The target is a bacterial FHA domain-containing protein.

Target sequence: MSDLSGGNSTTSISIKRDLPTPVPERTLENLSPADRGVINELGDDSALLLVQKGPNAGARYLLNSDITTVGRNPENDIFLDDVTVSRKHAEFRRNGRLFTVKDNGSLNGTYVNGDIAESTELVNGDSVQIGKYRLLFMTNGGKK

Starting minibinder: QDEERDRAYAESMKRQAEKLIRFLRERGYSPEEIRRLLAENFRGDPRLRKAFEDVLRFLRSLQ

All structures and changes in binding described here are computational predictions, not experimental observations.

### Candidate 1: S12V/R43W

The starting design is the first template, and on it S12V/R43W gives a predicted loss. In the binder's first helix, valine keeps the contact of S12 with target F79 and adds target P74. Loop residue R43 only grazes target A57, and tryptophan finds no lasting partner. The contacts do not reveal which mutation is responsible.

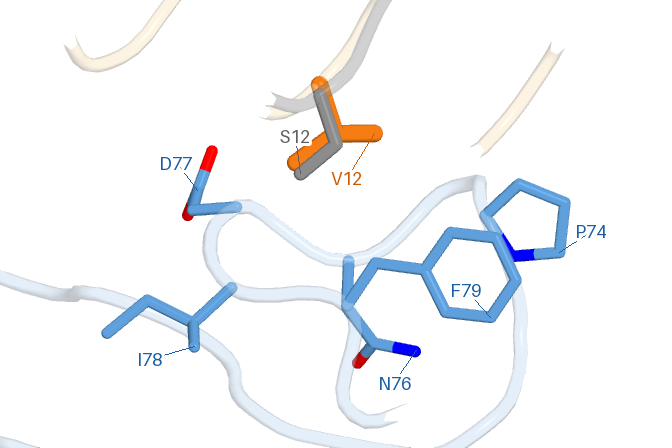
S12V near target P74 and F79, with the old side chain gray, the new one orange and target residues blue. These views use one predicted model apiece and draw its polar contacts as dashes; the text goes by what most predictions agree on, which may be fewer bonds.

### Candidate 2: Q16H

Q16H is predicted to be advantageous and becomes part of the template. Like glutamine, histidine lies against target Y61 and hydrogen-bonds to the backbone of target D77, while binder R5 gains contact with target F79. The more rigid imidazole ring may suit the neighboring tyrosine, though the partners at this position are unchanged.

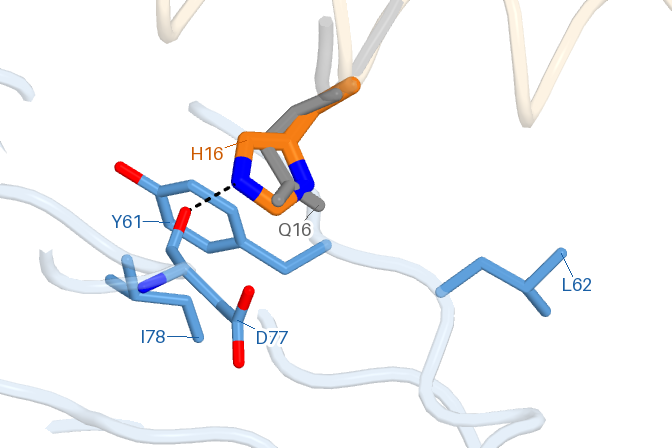
Q16H beside target Y61 and D77.

### Candidate 3: F23D/E40K

F23D/E40K brings a large predicted loss, and the binder can no longer be placed reliably. In the template, F23 rests on target E41, L42, S46 and L62, while E40, in the second helix, forms a salt bridge with target R60. Aspartate would put a charge among leucines and lysine would face another cation, so either could contribute.

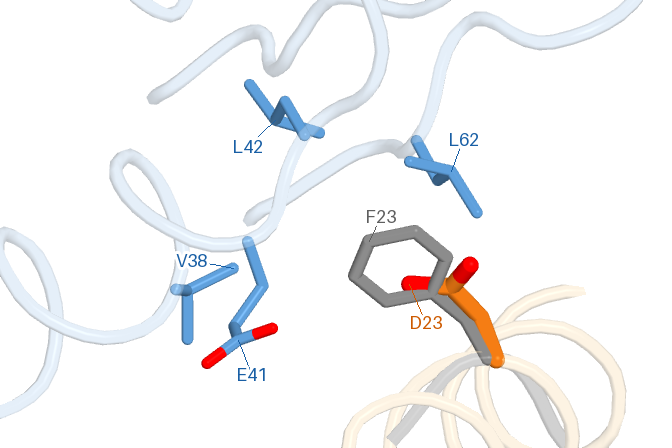
F23D laid onto the template's pose, with target V38, E41, L42 and L62.

### Candidate 4: S12A/H16Q

S12A/H16Q is expected to hurt. Alanine still touches target F79 and glutamine keeps target Y61 and D77, but binder R5 loses its contact with F79. Undoing the favorable Q16H could account for the result, leaving the effect of alanine unknown.

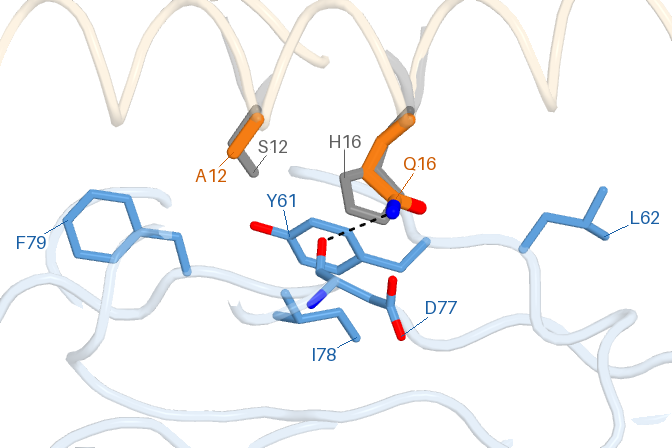
S12A/H16Q with target Y61, D77 and F79.

### Candidate 5: E40W

E40W is predicted to be tolerated but offers no gain, so the template stands. The binder gives up its salt bridge to target R60, and the indole instead lies against target G58 and R60. This packing, together with removal of a negative charge near target D35, may offset the lost ion pair.

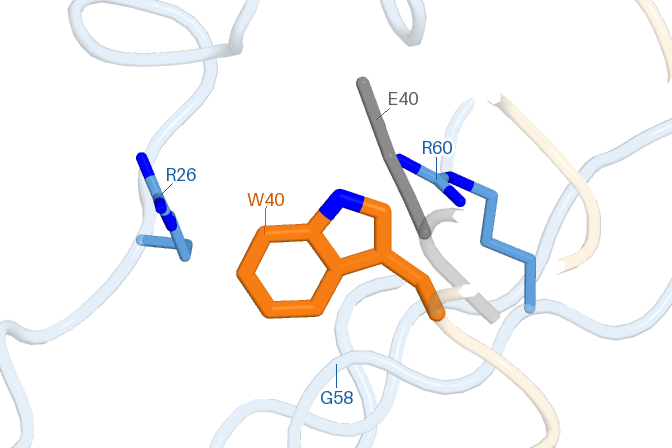
E40W near target G58 and R60.

### Candidate 6: Y9N

Y9N, in the first helix, is strongly disfavored by the calculation. Asparagine still reaches target F79, but a small polar amide is probably a poor substitute for an aromatic ring against phenylalanine. Binder R5 also loses its contact with F79 and its hydrogen bond to the backbone of target R72, settling against target D81.

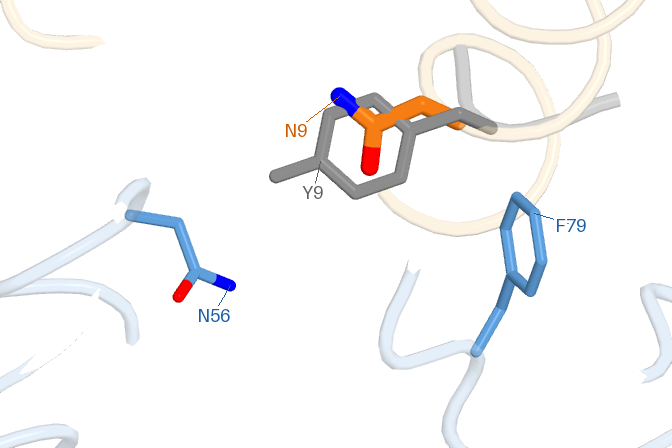
Y9N with target N56 and F79.

### Candidate 7: Y29M/N41E

Y29M/N41E yields a predicted gain, and both mutations enter the template. In the binder's loop, Y29 hydrogen-bonds to the backbone of target G37 and V38 and leans on target E41; methionine simply rests on G37. At binder position 41, glutamate retains the contact with target A59 and, where asparagine offers a hydrogen bond to target R60, forms both a salt bridge and a bond to its backbone.

Binder L24 and L37 also gain contacts with target E41 and R60, respectively. Charge pairing and closer packing are both plausible causes, and neither mutation can be credited alone.

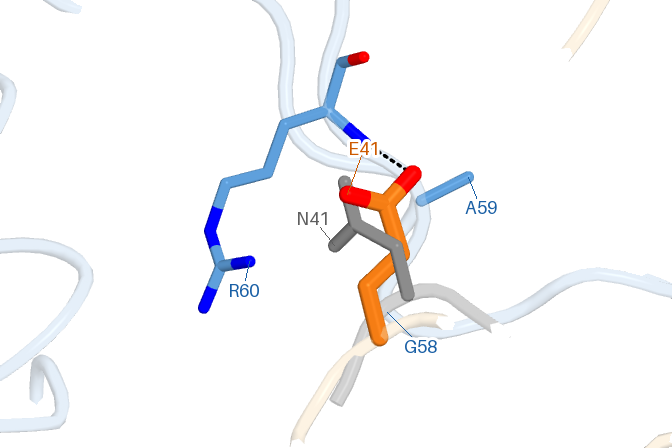
Binder mutation N41E beside target G58, A59 and R60.

### Candidate 8: E26A

E26A is predicted to be neutral and is not kept. Neither side chain at this first-helix position engages the target steadily, so shortening it presumably removes nothing the interface uses.

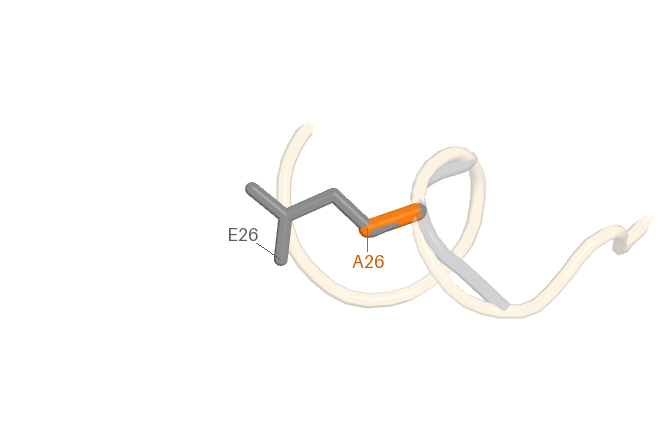
E26A, with no target residue close enough to draw.

### Candidate 9: M13E

With M13E, the calculation shows neither gain nor loss, and methionine stays. Glutamate preserves the packing against target Y61 and adds a hydrogen bond to it, while binder E41 loses its bond to the backbone of target R60. The new bond may merely repay that loss and the cost of drawing a carboxylate out of water.

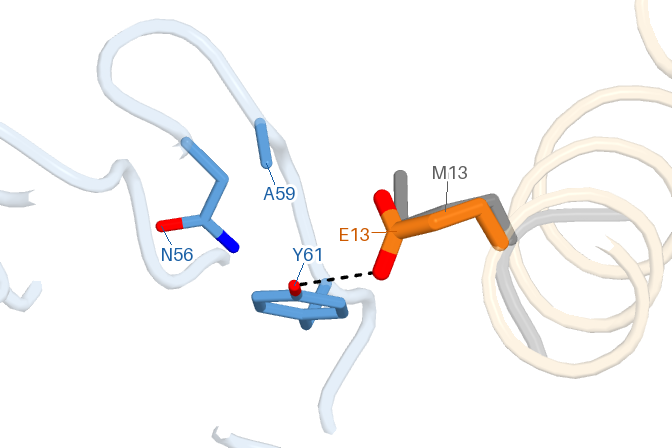
M13E near target A59 and Y61.

### Candidate 10: F23I

F23I is predicted to be severely damaging. Whereas phenylalanine spans target E41, L42, S46 and L62, isoleucine only brushes L62, and binder K19 loses its hydrogen bond to that residue's backbone. Hydrophobicity alone seems insufficient: the patch appears to need the reach and flat face of the ring.

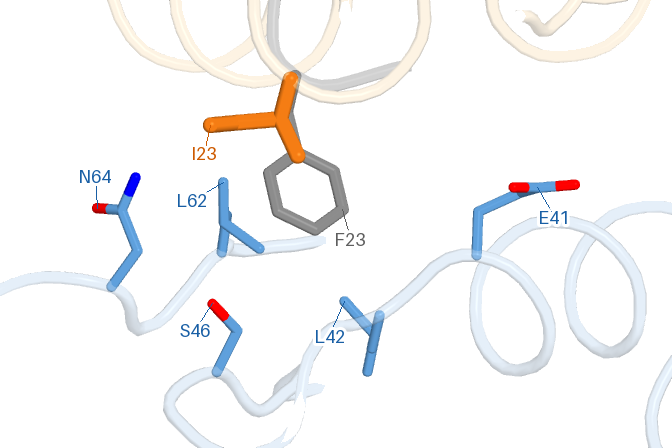
F23I with target E41, L42, S46 and L62.

### Candidate 11: L24F

L24F is expected to hurt badly. Phenylalanine meets the same target residues as leucine, V38 and E41, but binder M29 parts from target G37 and binder E40 no longer lies near target D35. The larger ring may crowd this site and displace its neighbors.

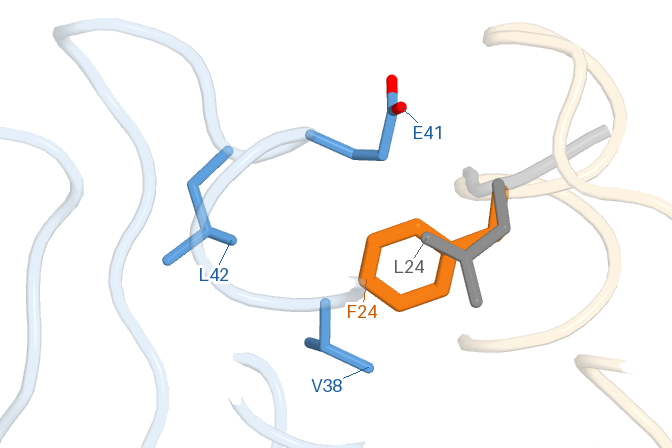
L24F beside target V38, E41 and L42.

### Candidate 12: A8E/L37I

A8E/L37I leaves the prediction about level and the template unchanged. Glutamate touches target P74 and F79 as alanine does. In the second helix, isoleucine keeps target A34 and V38 and stops packing against target R60, although its backbone still hydrogen-bonds to that arginine. Binder M29 shifts from target G37 to target E41, suggesting some room for adjustment.

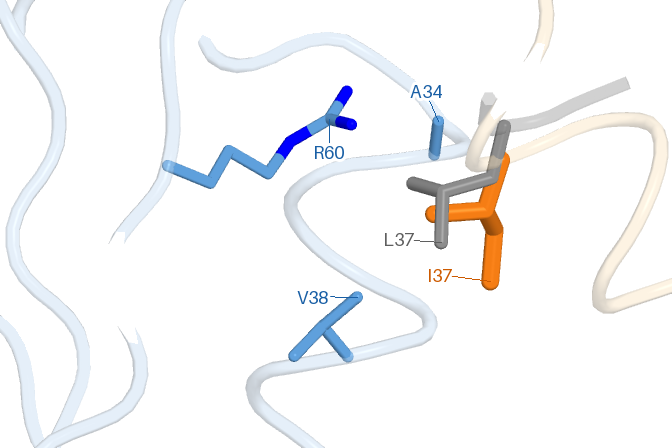
L37I among target A34, V38 and R60.

### Candidate 13: E33F/L37V

E33F/L37V is predicted to be tolerated, without a benefit to carry forward. Binder E33 has no stable target partner, whereas phenylalanine covers target A34, G37 and V38. The shorter valine keeps V38 and the backbone bond to target R60, but no longer packs against A34 or R60, and binder M13 leaves target Y61. Added and lost packing may cancel.

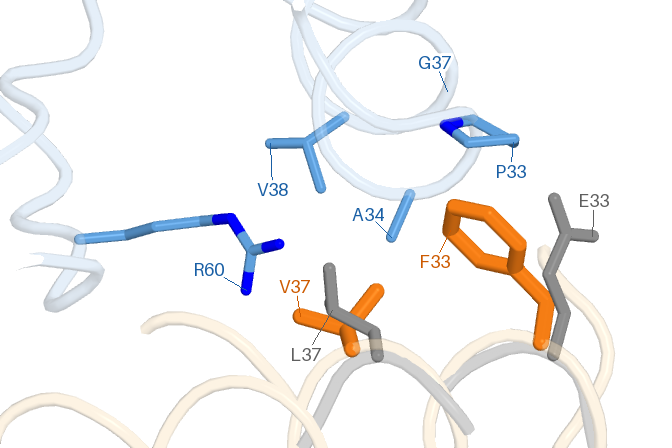
E33F/L37V with target A34, G37, V38 and R60.

### Candidate 14: F23S

F23S produces a large predicted loss, with no dependable bound arrangement. Small, polar serine is unlikely to cover target L42 and L62 as phenylalanine does. Since this mutation adds no charge, removal of the ring could also explain much of the F23D/E40K result.

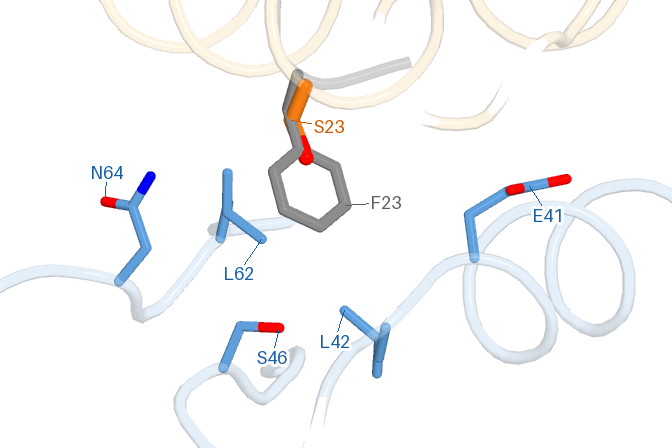
F23S laid onto the template's pose, near target E41, L42, S46 and L62.

### Candidate 15: R27Y

R27Y is disfavored by the calculation. At the end of the first helix, arginine lies along target E41 and hydrogen-bonds to its backbone. Tyrosine touches target G37 and E41 without that bond, and binder M13, L24 and M29 lose contacts. New interactions, including a salt bridge from binder R47 to target D81, apparently do not compensate.

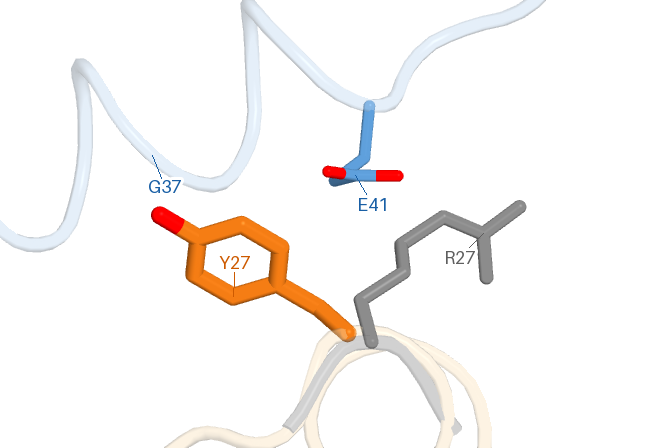
R27Y near target G37 and E41, with the old binder laid onto the new pose.

### Candidate 16: E41S

E41S in the binder is expected neither to help nor to hurt, and glutamate remains. Serine exchanges the contacts with target A59 and R60 for a hydrogen bond to the backbone of target G58, while binder L37 moves from target V38 toward D35. The salt bridge acquired with Y29M/N41E therefore appears replaceable.

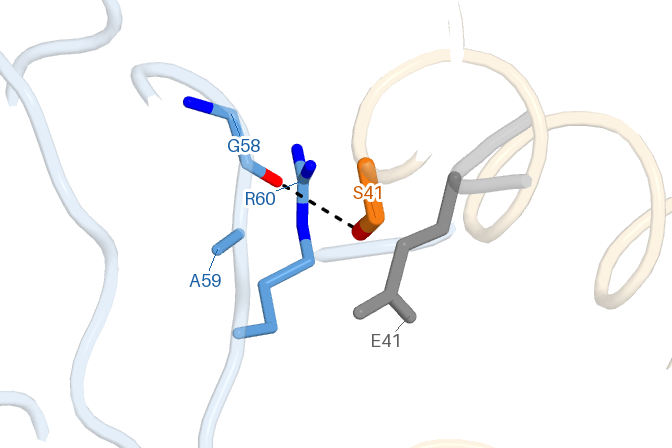
Binder mutation E41S with target G58, A59 and R60.

### Candidate 17: M29Q

For M29Q, the predicted effect is negligible, so the template keeps methionine. Glutamine replaces packing against target G37 with a hydrogen bond to its backbone, and also leans on target E41. This loop position seems to accept either a polar or a nonpolar flexible side chain.

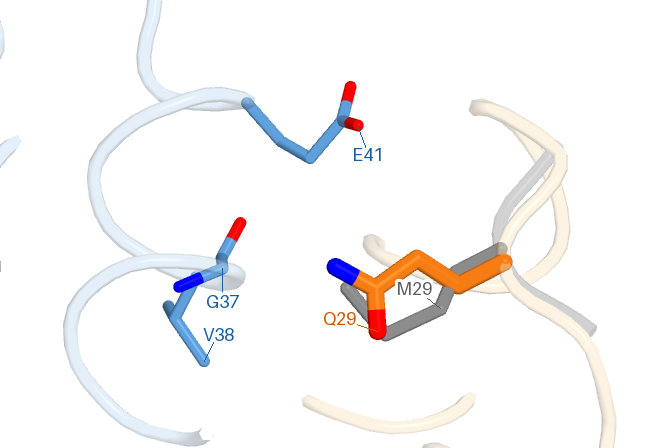
M29Q beside target G37, V38 and E41.

### Candidate 18: A8F

A8F is predicted to be tolerated, with no advantage, and is not adopted. Despite its size, phenylalanine has the same target partners as alanine, P74 and F79. Together with the glutamate tried earlier, this suggests an open edge where extra bulk can point toward solvent.

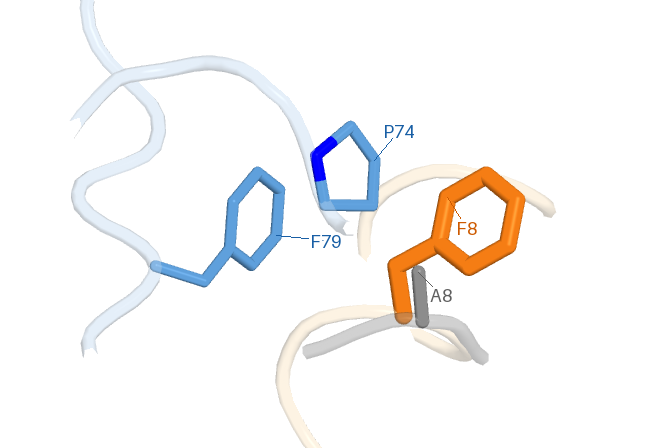
A8F next to target P74 and F79.

### The resulting design

The best design is candidate 7, which carries Q16H/Y29M/N41E. It is predicted to bind better than the starting design, and its interface is modelled with confidence.

Final sequence: QDEERDRAYAESMKRHAEKLIRFLRERGMSPEEIRRLLAEEFRGDPRLRKAFEDVLRFLRSLQ

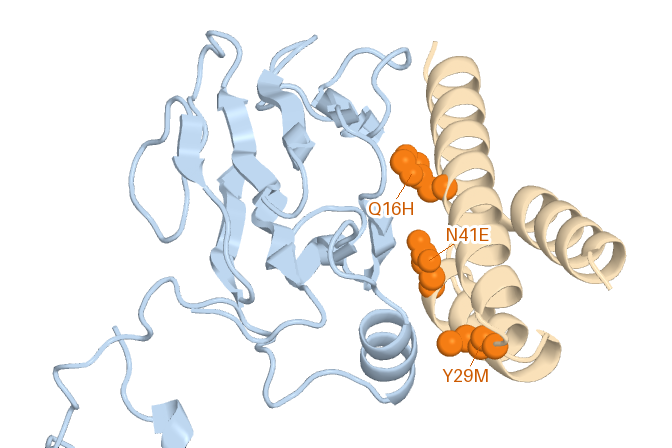
The final complex, with the target pale blue, the binder pale orange and the Q16H/Y29M/N41E side chains as orange spheres.

### What the target wants

The predictions favor a first helix with well-fitted hydrophobic side chains: phenylalanine at binder position 23 over target L42 and L62, leucine at 24 against target V38, and tyrosine at 9 against target F79. They also favor side chains that both pack and hydrogen-bond to the target's backbone, namely histidine at 16, beside target Y61 and D77, and arginine at 27, along target E41.

The loop and second helix appear more permissive. Methionine at binder position 29 and glutamate at 41 are favored as a pair, yet glutamine at 29 or serine at 41 does about as well. Position 37 accepts other aliphatic residues in the combinations tried, and positions 8, 13, 26 and 40 accept quite different chemistry.

The changes to avoid, according to the calculation, are replacing the ring at 23 with an aliphatic, polar or acidic group, exchanging the ring at 9 for a small amide, and introducing aromatic bulk at 24 or 27.